The surface of dodecin that this antibody Fv covers is made up of a helix, the strand lying beside it and the short loops at their ends.

The target sequence: MTVKVLELVGESKNSWQEAVQNAVEDANKTIRNITGVEVLNNTANVQNGKIVEYKSNVQIAFKVDGTTES

The starting design: VH: QVQLQQSGAELVRPGTSVKVSCKASGYTFTNRLMEWIKQRPGQGLEWIGVILPQNGMTNYNEKFRVKATLTADKSSSTAYMQLSSLTSDDSAVYFCARSNYDYWGQGTLVTVSA VL: DIVMTQAAPSVPVTPGESVSISCRSSKSIVLYKGHSALFWFLQRPGQSPQVLIYRSSNRASGVPDRFSGSGSGTAFTLRISRVEAEDVGVYYCMQSFDGLDTFGSGTRLEIK

Predicted structure:
């Protein structure tokens, strides 16, 4: 059993938690057997002293069968 | 600053193939998925499929699984959609859109005419 | 496939008034507590679609607060208050549950 990772960016107007959820949902469109997510960093766009957008750079972990490695 | 720039209109004959491009800028191309959408003249939107440029993995609407082939070139930050065995039913505007649909290309008109 | 139904092909409105556009899914599209996998788009004449609402009720960046989404599970509503001339176009709902996106047939907003 092998665990592989992919790096994606999630974005949200509302929160870093939502940004992470968006990234996981994106990955789920093409990747089977997602087992976890690690937040590498959280950043935000700021305008006039206010956060206007949240961004989470994440690694999505998923399992790959031991007979196939891609 | 995020921009998706699609290739120009195509006028093609039935039975041939066409390849539409979608060049991304203003973000890291490999960190977001790319969606493709069809819209026939005067009609609604139809999802074709999605590609993850980082590894080329795709997921298709079953209706388009034989018709459409999605690819991505990481070095040029460009996603491609090839349509094969064209018929008049394939005449439409085709859009690319970044995941979560926050940015869309301008659309590419494909006209299949005898 | 999850079928998205917009029963009204068009909705007339007088400028300055409010309008609601309905959308139903053929099965529940709840992702997790309080969040459904539902988008609303506006396509103005001659333009690409633009996202207005995601997760049934969250406004996308730059979308005025006179646009609001509500509903959960299988029944959803987009409300547009104080309709302006620039709101004319076709409104689509879309589900993104399980990664196989499907759009509703669209509802055209018409100024009376």
């Amino acid at each position: 059993m092998t665990v592989k990772v992919l790096e994606l960016v999630g974005e949200s107007k509302n929160s870093w938690q939502e940004a992470v959820q968006n990234a996981v949902e994106d990955a789920n469109k093409t990747i089977r057997n997602i087992t976890g997510v690690e937040v590498l960093n959280n950043t935000a766009n700021v305008q006039n002293g206010k956060i206007v957008e949240y961004k989470s750079n994440v690694q999505i972990a998923f399992k790959v069968d031991g007979t196939t490695e891609s | 600053q995020v921009q998706l720039q699609q290739s120009g209109a195509e006028l093609v004959r039935p039975g041939t193939s066409v390849k539409v491009s979608c060049k991304a800028s203003g973000y890291t191309f490999t960190n977001r998925l790319m969606e493709w959408i069809k819209q026939r003249p005067g009609q609604g939107l139809e999802w074709i499929g999605v590609i993850l440029p980082q590894n080329g993995m795709t997921n298709y609407n079953e209706k388009f699984r034989v018709k459409a082939t999605l690819t991505a070139d990481k070095s040029s930050s460009t996603a491609y959609m090839q349509l094969s065995s064209l018929t008049s039913d394939d005449s439409a505007v085709y859009f690319c859109a970044r995941s979560n649909y926050d940015y869309w290309g301008q659309g590419t008109l494909v006209t299949v005419s005898a | 496939d999850i079928v998205m139904t917009q029963a009204a092909p068009s909705v007339p409105v007088t400028p300055g008034e409010s309008v609601s556009i309905s959308c139903r899914s053929s099965k529940s599209i709840v992702l997790y507590k309080g969040h459904s996998a539902l988008f609303w788009f506006l396509q103005r004449p001659g333009q690409s679609p633009q996202v207005l609402i995601y997760r049934s009720s969250n406004r996308a960046s730059g979308v005025p607060d006179r646009f609001s989404g509500s509903g959960s599970g299988t029944a959803f509503t987009l409300r547009i208050s104080r309709v302006e001339a620039e709101d004319v176009g076709v409104y689509y709902c879309m589900q993104s549950f399980d990664g196989l996106d499907t759009f509703g047939s669209g509802t055209r907003l018409e100024i009376k």

Residues are numbered sequentially along each chain, without an antibody numbering scheme. All structures here are computed, and every change in binding reflects how a prediction rates the variant's interface, with nothing measured. Each step modifies the best design so far, which I call the working design. At the outset the prediction cannot place the Fv reliably on dodecin, so we begin without trustworthy contacts.

## Step 1: light-chain R55N

R55N trades a long, positive side chain in CDR-L2 for a short, neutral amide. The arginine has no assignable partner. The replacement yields a binder predicted to grip the target less firmly than the working design, and it is dropped. Its placement is also uncertain, though losing a positive charge could plausibly hurt against so acidic a target.

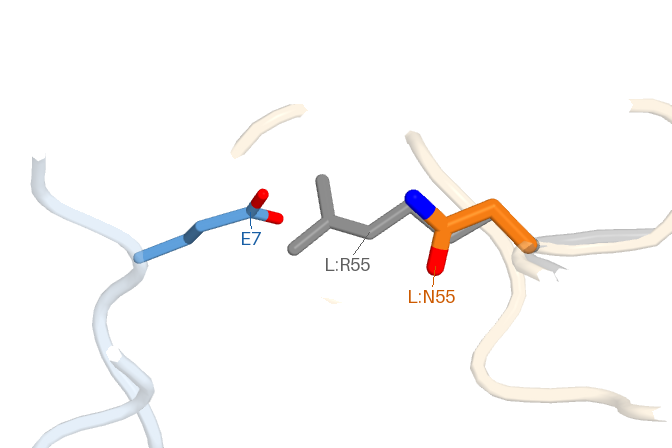
Light-chain R55N near target E7, with the old binder laid onto the new pose; in the close-ups the old side chain is gray, the new one orange and target residues blue. Only one of the repeated predictions is pictured each time, with dashes for its possible hydrogen bonds; the discussion ignores those that don't recur across predictions.

## Step 2: heavy-chain R32A and R98K

Two arginines change, neither with known contacts: R32 in CDR-H1 becomes alanine and R98 in CDR-H3 becomes lysine. The prediction is that the pair likely disfavors complex formation, so both arginines stay. No dependable binding mode emerges, and I cannot say which replacement is responsible.

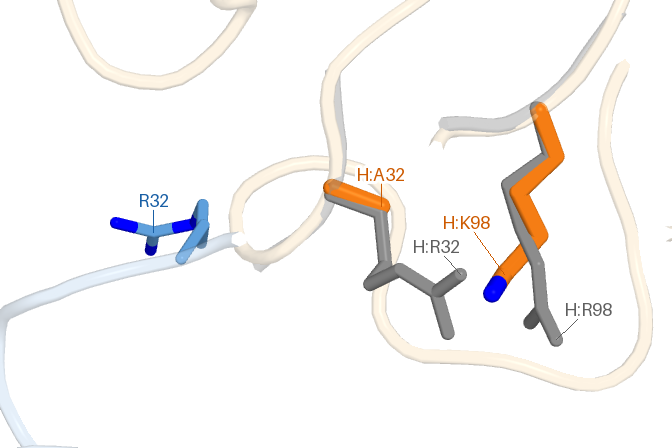
Heavy-chain R32A and R98K with the target's R32, the old binder laid onto the new pose.

## Step 3: light-chain Y54R

Y54R puts a positive charge in place of a framework aromatic just before CDR-L2, whose partners are still undefined. Predicted affinity goes down, and the tyrosine stays. The Fv remains unplaced, so contacts offer no explanation, but added positive charge is evidently not enough at this position.

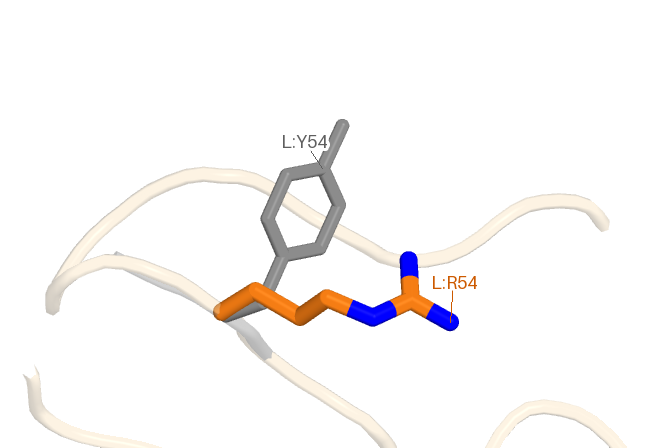
Light-chain Y54R, with the old binder laid onto the new pose and no target residue close enough to draw.

## Step 4: heavy-chain N31I and N59E

N31I makes a CDR-H1 position hydrophobic, while N59E makes a CDR-H2 position acidic. Neither asparagine has an established contact. Taken together, they appear to disfavor binding in the prediction and are set aside. The docking is still too uncertain to suggest a cause.

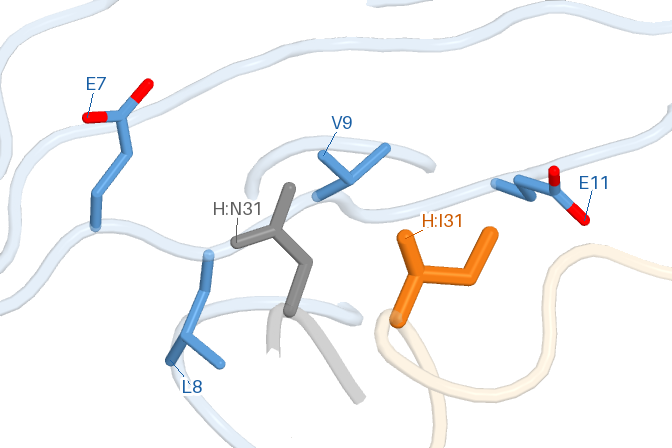
Heavy-chain N31I with target E7, L8, V9 and E11.

## Step 5: light-chain S61P

S61P introduces a backbone-restricting proline at the end of CDR-L2, where the serine has no known partner. The resulting binder is expected to grip the target about as firmly as the working design. It is no more clearly positioned, and the serine is retained.

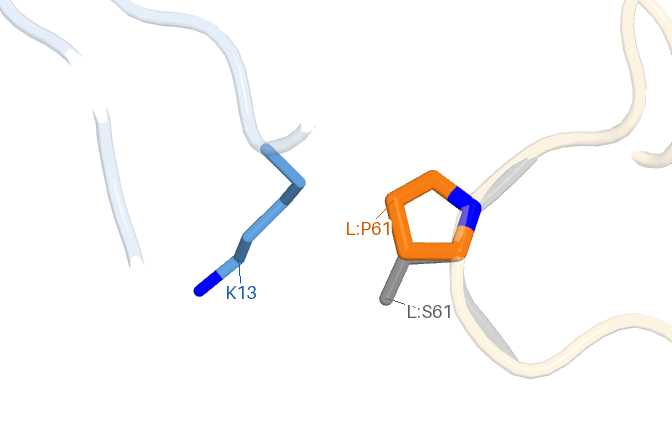
Light-chain S61P near target K13, with the old binder laid onto the new pose.

## Step 6: light-chain Y54L

Y54L returns to the framework tyrosine, still without assigned contacts, and offers an aliphatic side chain. By the prediction, this likely disfavors complex formation, and it is discarded. Again there is no reliable interface to inspect. Since both arginine and leucine fare worse, the ring or its hydroxyl may matter.

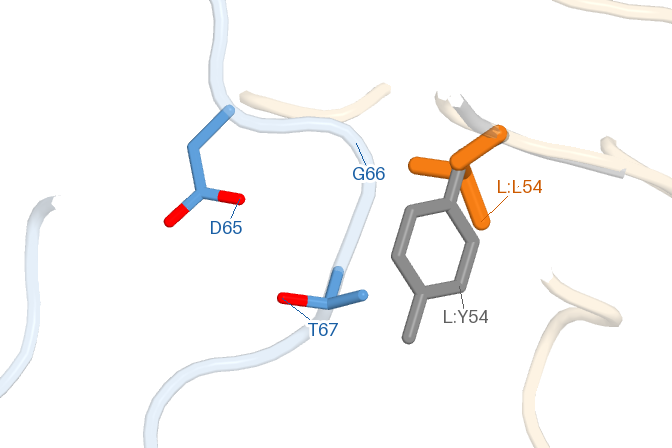
Light-chain Y54L with target D65, G66 and T67, the old binder laid onto the new pose.

## Step 7: heavy-chain L33S

L33S replaces a CDR-H1 leucine, which has no defined contacts, with a small hydroxyl side chain. Predicted affinity rises sharply, and this becomes the working design.

The Fv now settles into a definite position. Heavy-chain S33 hydrogen-bonds to D26 on the target helix through both its backbone and its side chain. My reading is that serine is small enough to let the loop approach the carboxylate and can donate a hydrogen bond once there. Leucine would crowd that group without satisfying it.

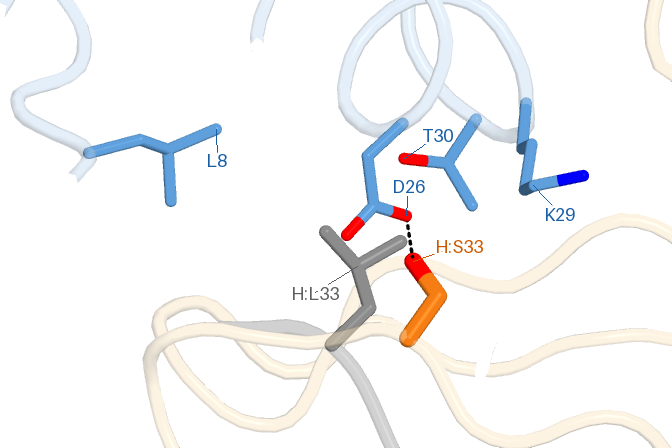
Heavy-chain L33S with target L8, D26, K29 and T30.

## Step 8: heavy-chain V50E

V50 in CDR-H2 rests against target K29, and V50E puts a carboxylate there. Taken on its own, the replacement appears strongly to disfavor binding in the prediction, so valine stays. The defined binding mode is lost. An acid beside a lysine looks attractive, but valine probably supports the lysine's hydrocarbon stem, in a space where a charge would be costly to bury.

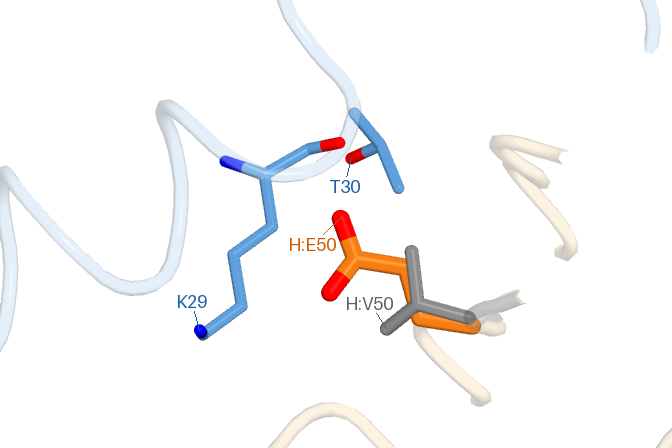
Heavy-chain V50E with target K29 and T30, the variant laid onto the earlier design's pose.

## Step 9: heavy-chain N59F and light-chain N58G

Heavy-chain N59 hydrogen-bonds to the backbone of target K29, while light-chain N58 in CDR-L2 only grazes target E18. Changing them to phenylalanine and glycine, respectively, yields a binder predicted to grip far less firmly, and neither is kept. The Fv can no longer be placed with confidence. Phenylalanine cannot make the asparagine's hydrogen bond, but glycine could also loosen its loop, and this step does not separate the two.

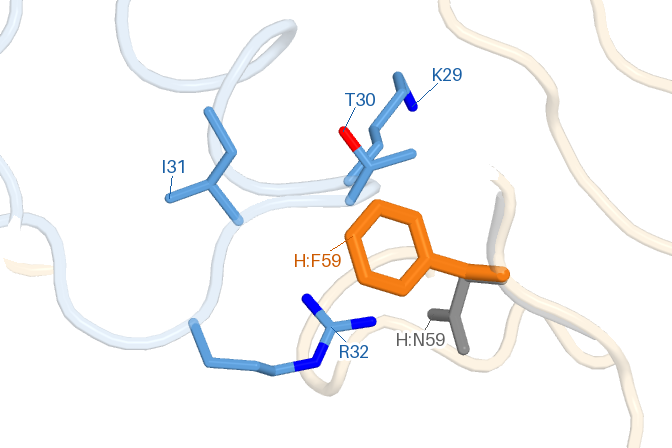
Heavy-chain N59F with target K29, T30, I31 and R32, the variant laid onto the earlier design's pose.

## Step 10: light-chain D98N

D98 in CDR-L3 lies at the fringe of the interface, brushing the target's N28 and R32. D98N keeps its shape and removes its charge. The prediction is that this likely disfavors complex formation by a wide margin, so aspartate stays. The docking becomes uncertain, which such light contacts do not explain. Longer-range attraction to the target's R32 is one possibility.

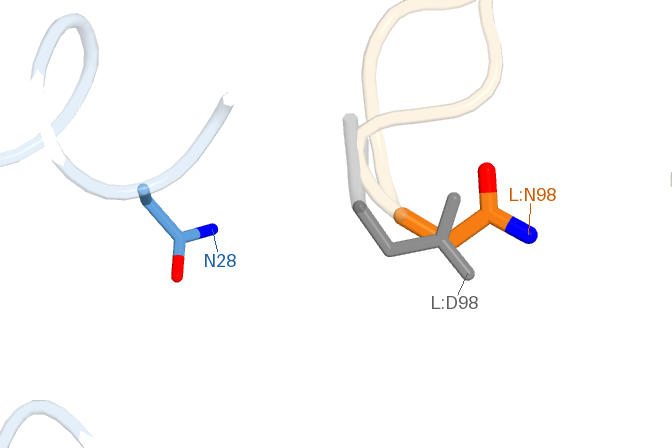
Light-chain D98N near target N28, the variant laid onto the earlier design's pose.

## Step 11: heavy-chain R32E

Heavy-chain R32 forms a salt bridge with E11 on the target strand, and R32E reverses its charge. Predicted affinity falls steeply, and the arginine is retained. No trustworthy arrangement remains. The likely reason is that an attraction becomes a repulsion, with target D26 adding more negative charge nearby.

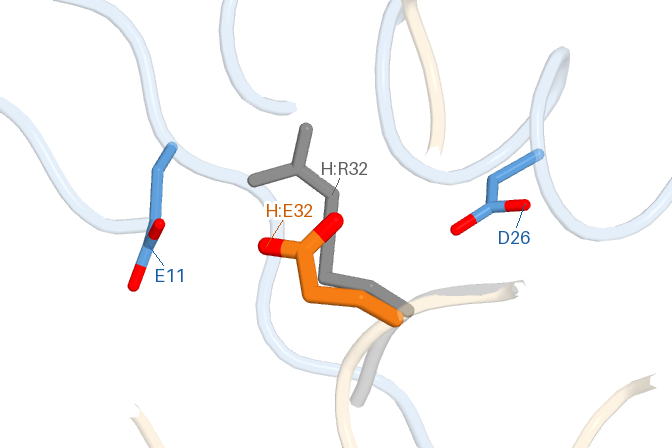
Heavy-chain R32E with target E11 and D26, the variant laid onto the earlier design's pose.

## Step 12: light-chain L31Y

L31 in CDR-L1 makes only glancing contact with target E25, and L31Y installs a larger, aromatic side chain. By itself, this appears in the prediction to disfavor binding severely, and it is dropped. The Fv loses its settled position. The ring may not fit, although the leucine's slight contact gives little to go on.

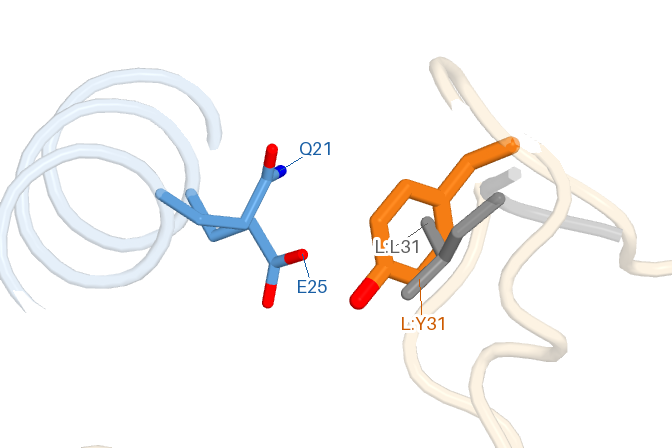
Light-chain L31Y with target Q21 and E25, the variant laid onto the earlier design's pose.

## Step 13: heavy-chain M57E and N100L

M57 in CDR-H2 lies against target T30 and I31, while N100 in CDR-H3 just reaches target N22. Together, M57E and N100L yield a binder predicted to grip much more firmly, and both enter the working design.

Heavy-chain E57 keeps the contact with T30 but gives up I31, and L100 now packs against N22. Elsewhere, heavy-chain R32 gains a salt bridge to target D26 and light-chain Y54 settles against target E18, while light-chain S96 loses a hydrogen bond to target K29. Leucine may seat CDR-H3 better on the helix, and glutamate may suit a partly exposed edge better than methionine. Neither can be credited alone.

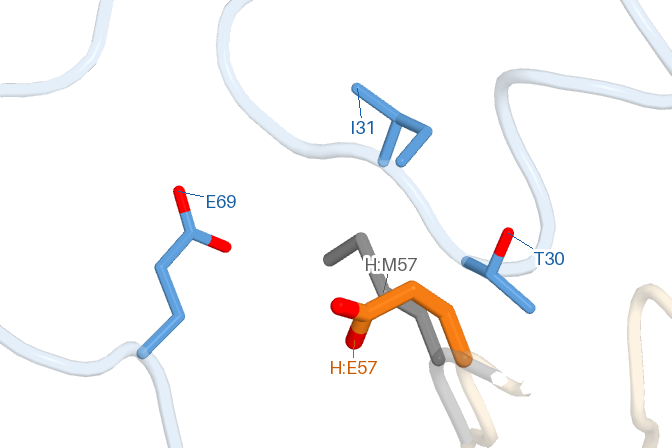
Heavy-chain M57E with target T30, I31 and E69.

## Step 14: heavy-chain S33E

S33E puts a longer, acidic side chain in place of the serine that hydrogen-bonds to target D26. On the computed evidence, this likely disfavors complex formation heavily, and serine stays. The prediction no longer finds a convincing complex. Glutamate presumably sets its carboxylate against that of D26, removing a donor and adding bulk at the same time.

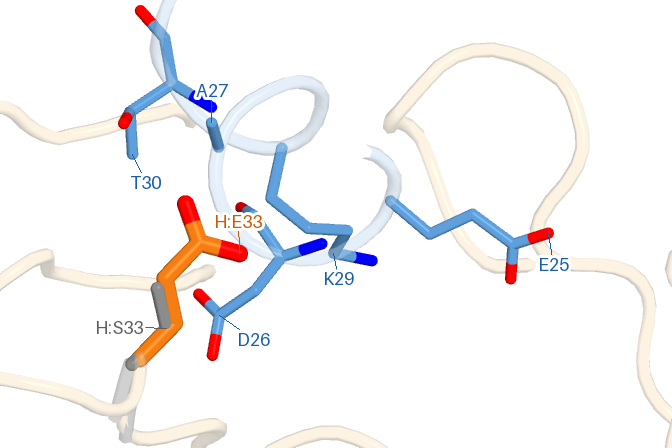
Heavy-chain S33E with target E25, D26, A27, K29 and T30, the variant laid onto the earlier design's pose.

## Step 15: heavy-chain E35W and N59W

E35 in CDR-H1 forms a salt bridge with target K29. N59 hydrogen-bonds to that lysine's backbone and lies against target T30. With both changed to tryptophan, predicted affinity drops a long way, and the pair is discarded. The placement becomes unreliable. Two large rings probably crowd the end of the helix while removing its polar partners, though their separate effects are unknown.

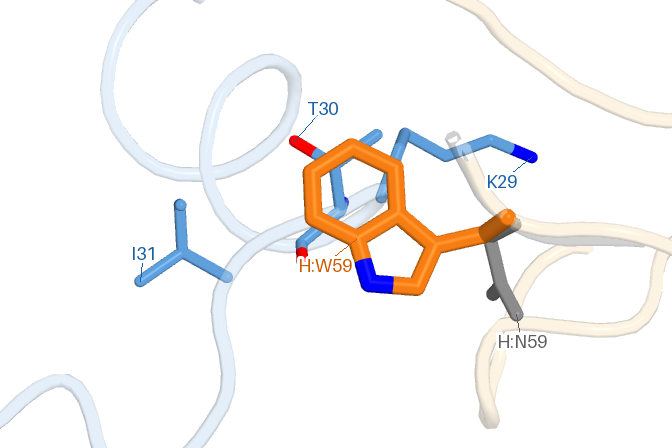
Heavy-chain N59W with target K29, T30 and I31, the variant laid onto the earlier design's pose.

## Step 16: light-chain D101S

D101 in CDR-L3 also forms a salt bridge with target K29, and D101S makes it small and neutral. Taken on its own, the replacement appears to favor binding in the prediction, and it joins the working design.

The serine has no persistent contact with the target. Across the interface, heavy-chain N31 gains a hydrogen bond and packing with target E11, and heavy-chain Q54 comes to rest on target L8. Heavy-chain R32 loses its salt bridge to D26. Since heavy-chain E35 already pairs with K29, another acid there may be redundant, and removing it may let the Fv sit closer to the strand.

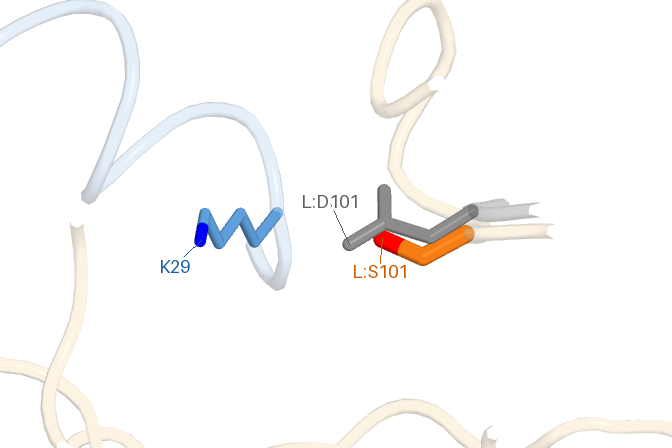
Light-chain D101S with target K29.

## Step 17: heavy-chain S33L and light-chain K33E

Heavy-chain S33 hydrogen-bonds to target D26, whereas light-chain K33 in CDR-L1 has no lasting partner on the target. S33L with K33E yields a binder expected to grip far less firmly, and neither is carried forward.

The leucine lies against target D26 and K29 without the hydrogen bonds, and the new glutamate makes no stable contact. Heavy-chain N31 lets go of target E11, and V50 of target K29. Heavy-chain L52 and Q54 pick up target L6, and heavy-chain R98 forms a salt bridge with E11, but these gains apparently do not compensate. Step 7 points to the lost serine as the main cause, although the charge reversal may contribute.

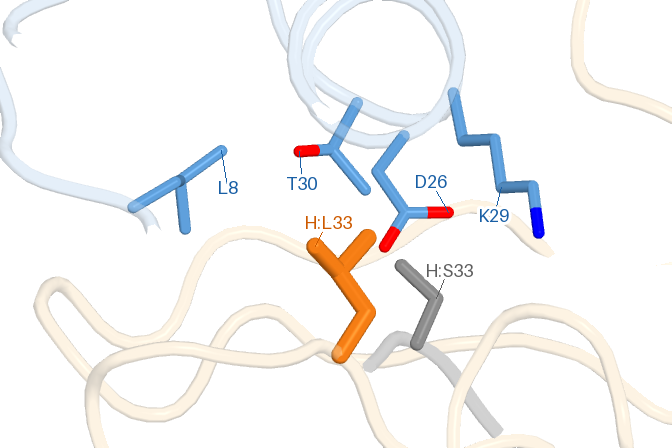
Heavy-chain S33L with target L8, D26, K29 and T30.

## Step 18: heavy-chain N31Q and L100E

N31 sits against target V9 and E11 and hydrogen-bonds to the latter, while L100 rests on target N22. N31Q lengthens the amide, and L100E replaces hydrocarbon with charge. The prediction is that the pair likely disfavors complex formation to a large degree, so the working design stands.

The Fv shifts, and neither new side chain holds a contact. Heavy-chain Q54 also leaves target L8, and E57 leaves target T30. Glutamine may be too long for the asparagine's site, and glutamate may be repelled by the acidic helix. Either could displace the binder.

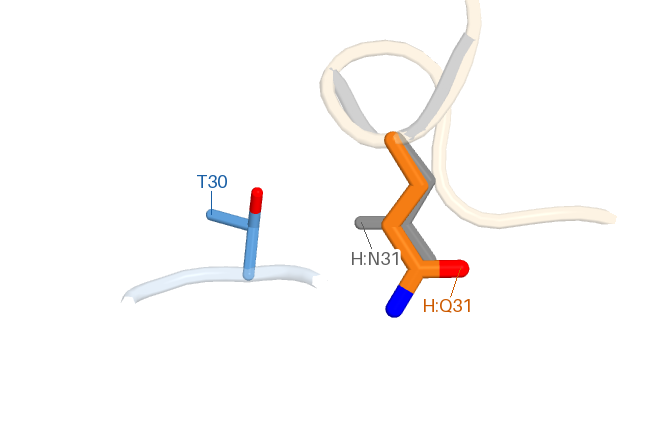
Heavy-chain N31Q near target T30, with the old binder laid onto the new pose.

## The resulting design and what dodecin asks for

The best design is the one from step 16, carrying heavy-chain L33S, M57E and N100L and light-chain D101S. It is predicted to bind far better than the start, with a confidently modelled interface.

Its sequence: VH: QVQLQQSGAELVRPGTSVKVSCKASGYTFTNRSMEWIKQRPGQGLEWIGVILPQNGETNYNEKFRVKATLTADKSSSTAYMQLSSLTSDDSAVYFCARSLYDYWGQGTLVTVSA VL: DIVMTQAAPSVPVTPGESVSISCRSSKSIVLYKGHSALFWFLQRPGQSPQVLIYRSSNRASGVPDRFSGSGSGTAFTLRISRVEAEDVGVYYCMQSFDGLSTFGSGTRLEIK

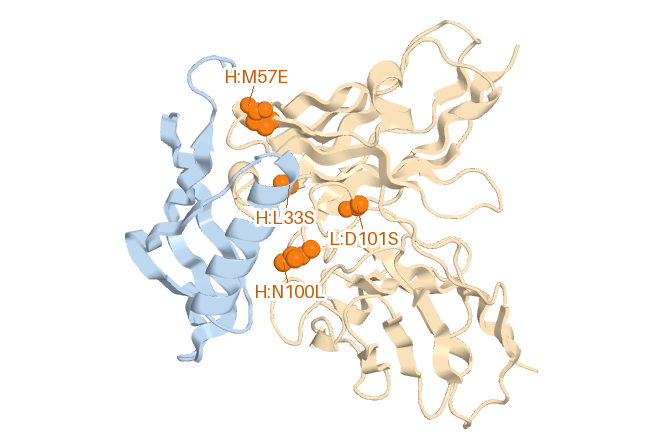
The whole final complex, with the target pale blue, the binder pale orange and side chains that differ from the start as orange spheres.

The predictions favor a small hydrogen-bond donor at heavy-chain position 33, facing target D26, which heavy-chain S99 also engages. Target K29 is best served by heavy-chain E35 at its charge, compact hydrophobic V50 alongside it and the amide of N59 at its backbone. The nearby light-chain position 101 does better as serine than as aspartate, even at the cost of a salt bridge.

Along the strand, the favored partners for target E11 are positive heavy-chain R32 and the short amide of N31. Heavy-chain Q54 hydrogen-bonds to the backbone of target E7 and covers L8, while heavy-chain N55 covers target L6. On the helix, heavy-chain L100 against target N22 and E57 against target T30 are favored as a pair.

The light chain holds the earlier part of the helix. Its Y54 hydrogen-bonds to target N14 and E18, its R55 forms salt bridges with target E18 and E25 and a hydrogen bond to N22, and its Y32 rests on target Q21. The predictions favor keeping tyrosine at 54 and arginine at 55, although alternatives were tried only before the Fv had a defined position.

The computed results argue against acids at heavy-chain 32, 33 and 50, leucine at heavy-chain 33, tyrosine at light-chain 31 and neutralizing light-chain D98. From paired replacements only, they also caution against large aromatics at heavy-chain 35 and 59, and against glutamine at heavy-chain 31 with an acid at 100. Overall, they favor donors and positive charges facing dodecin's carboxylates, with compact side chains around D26 and K29.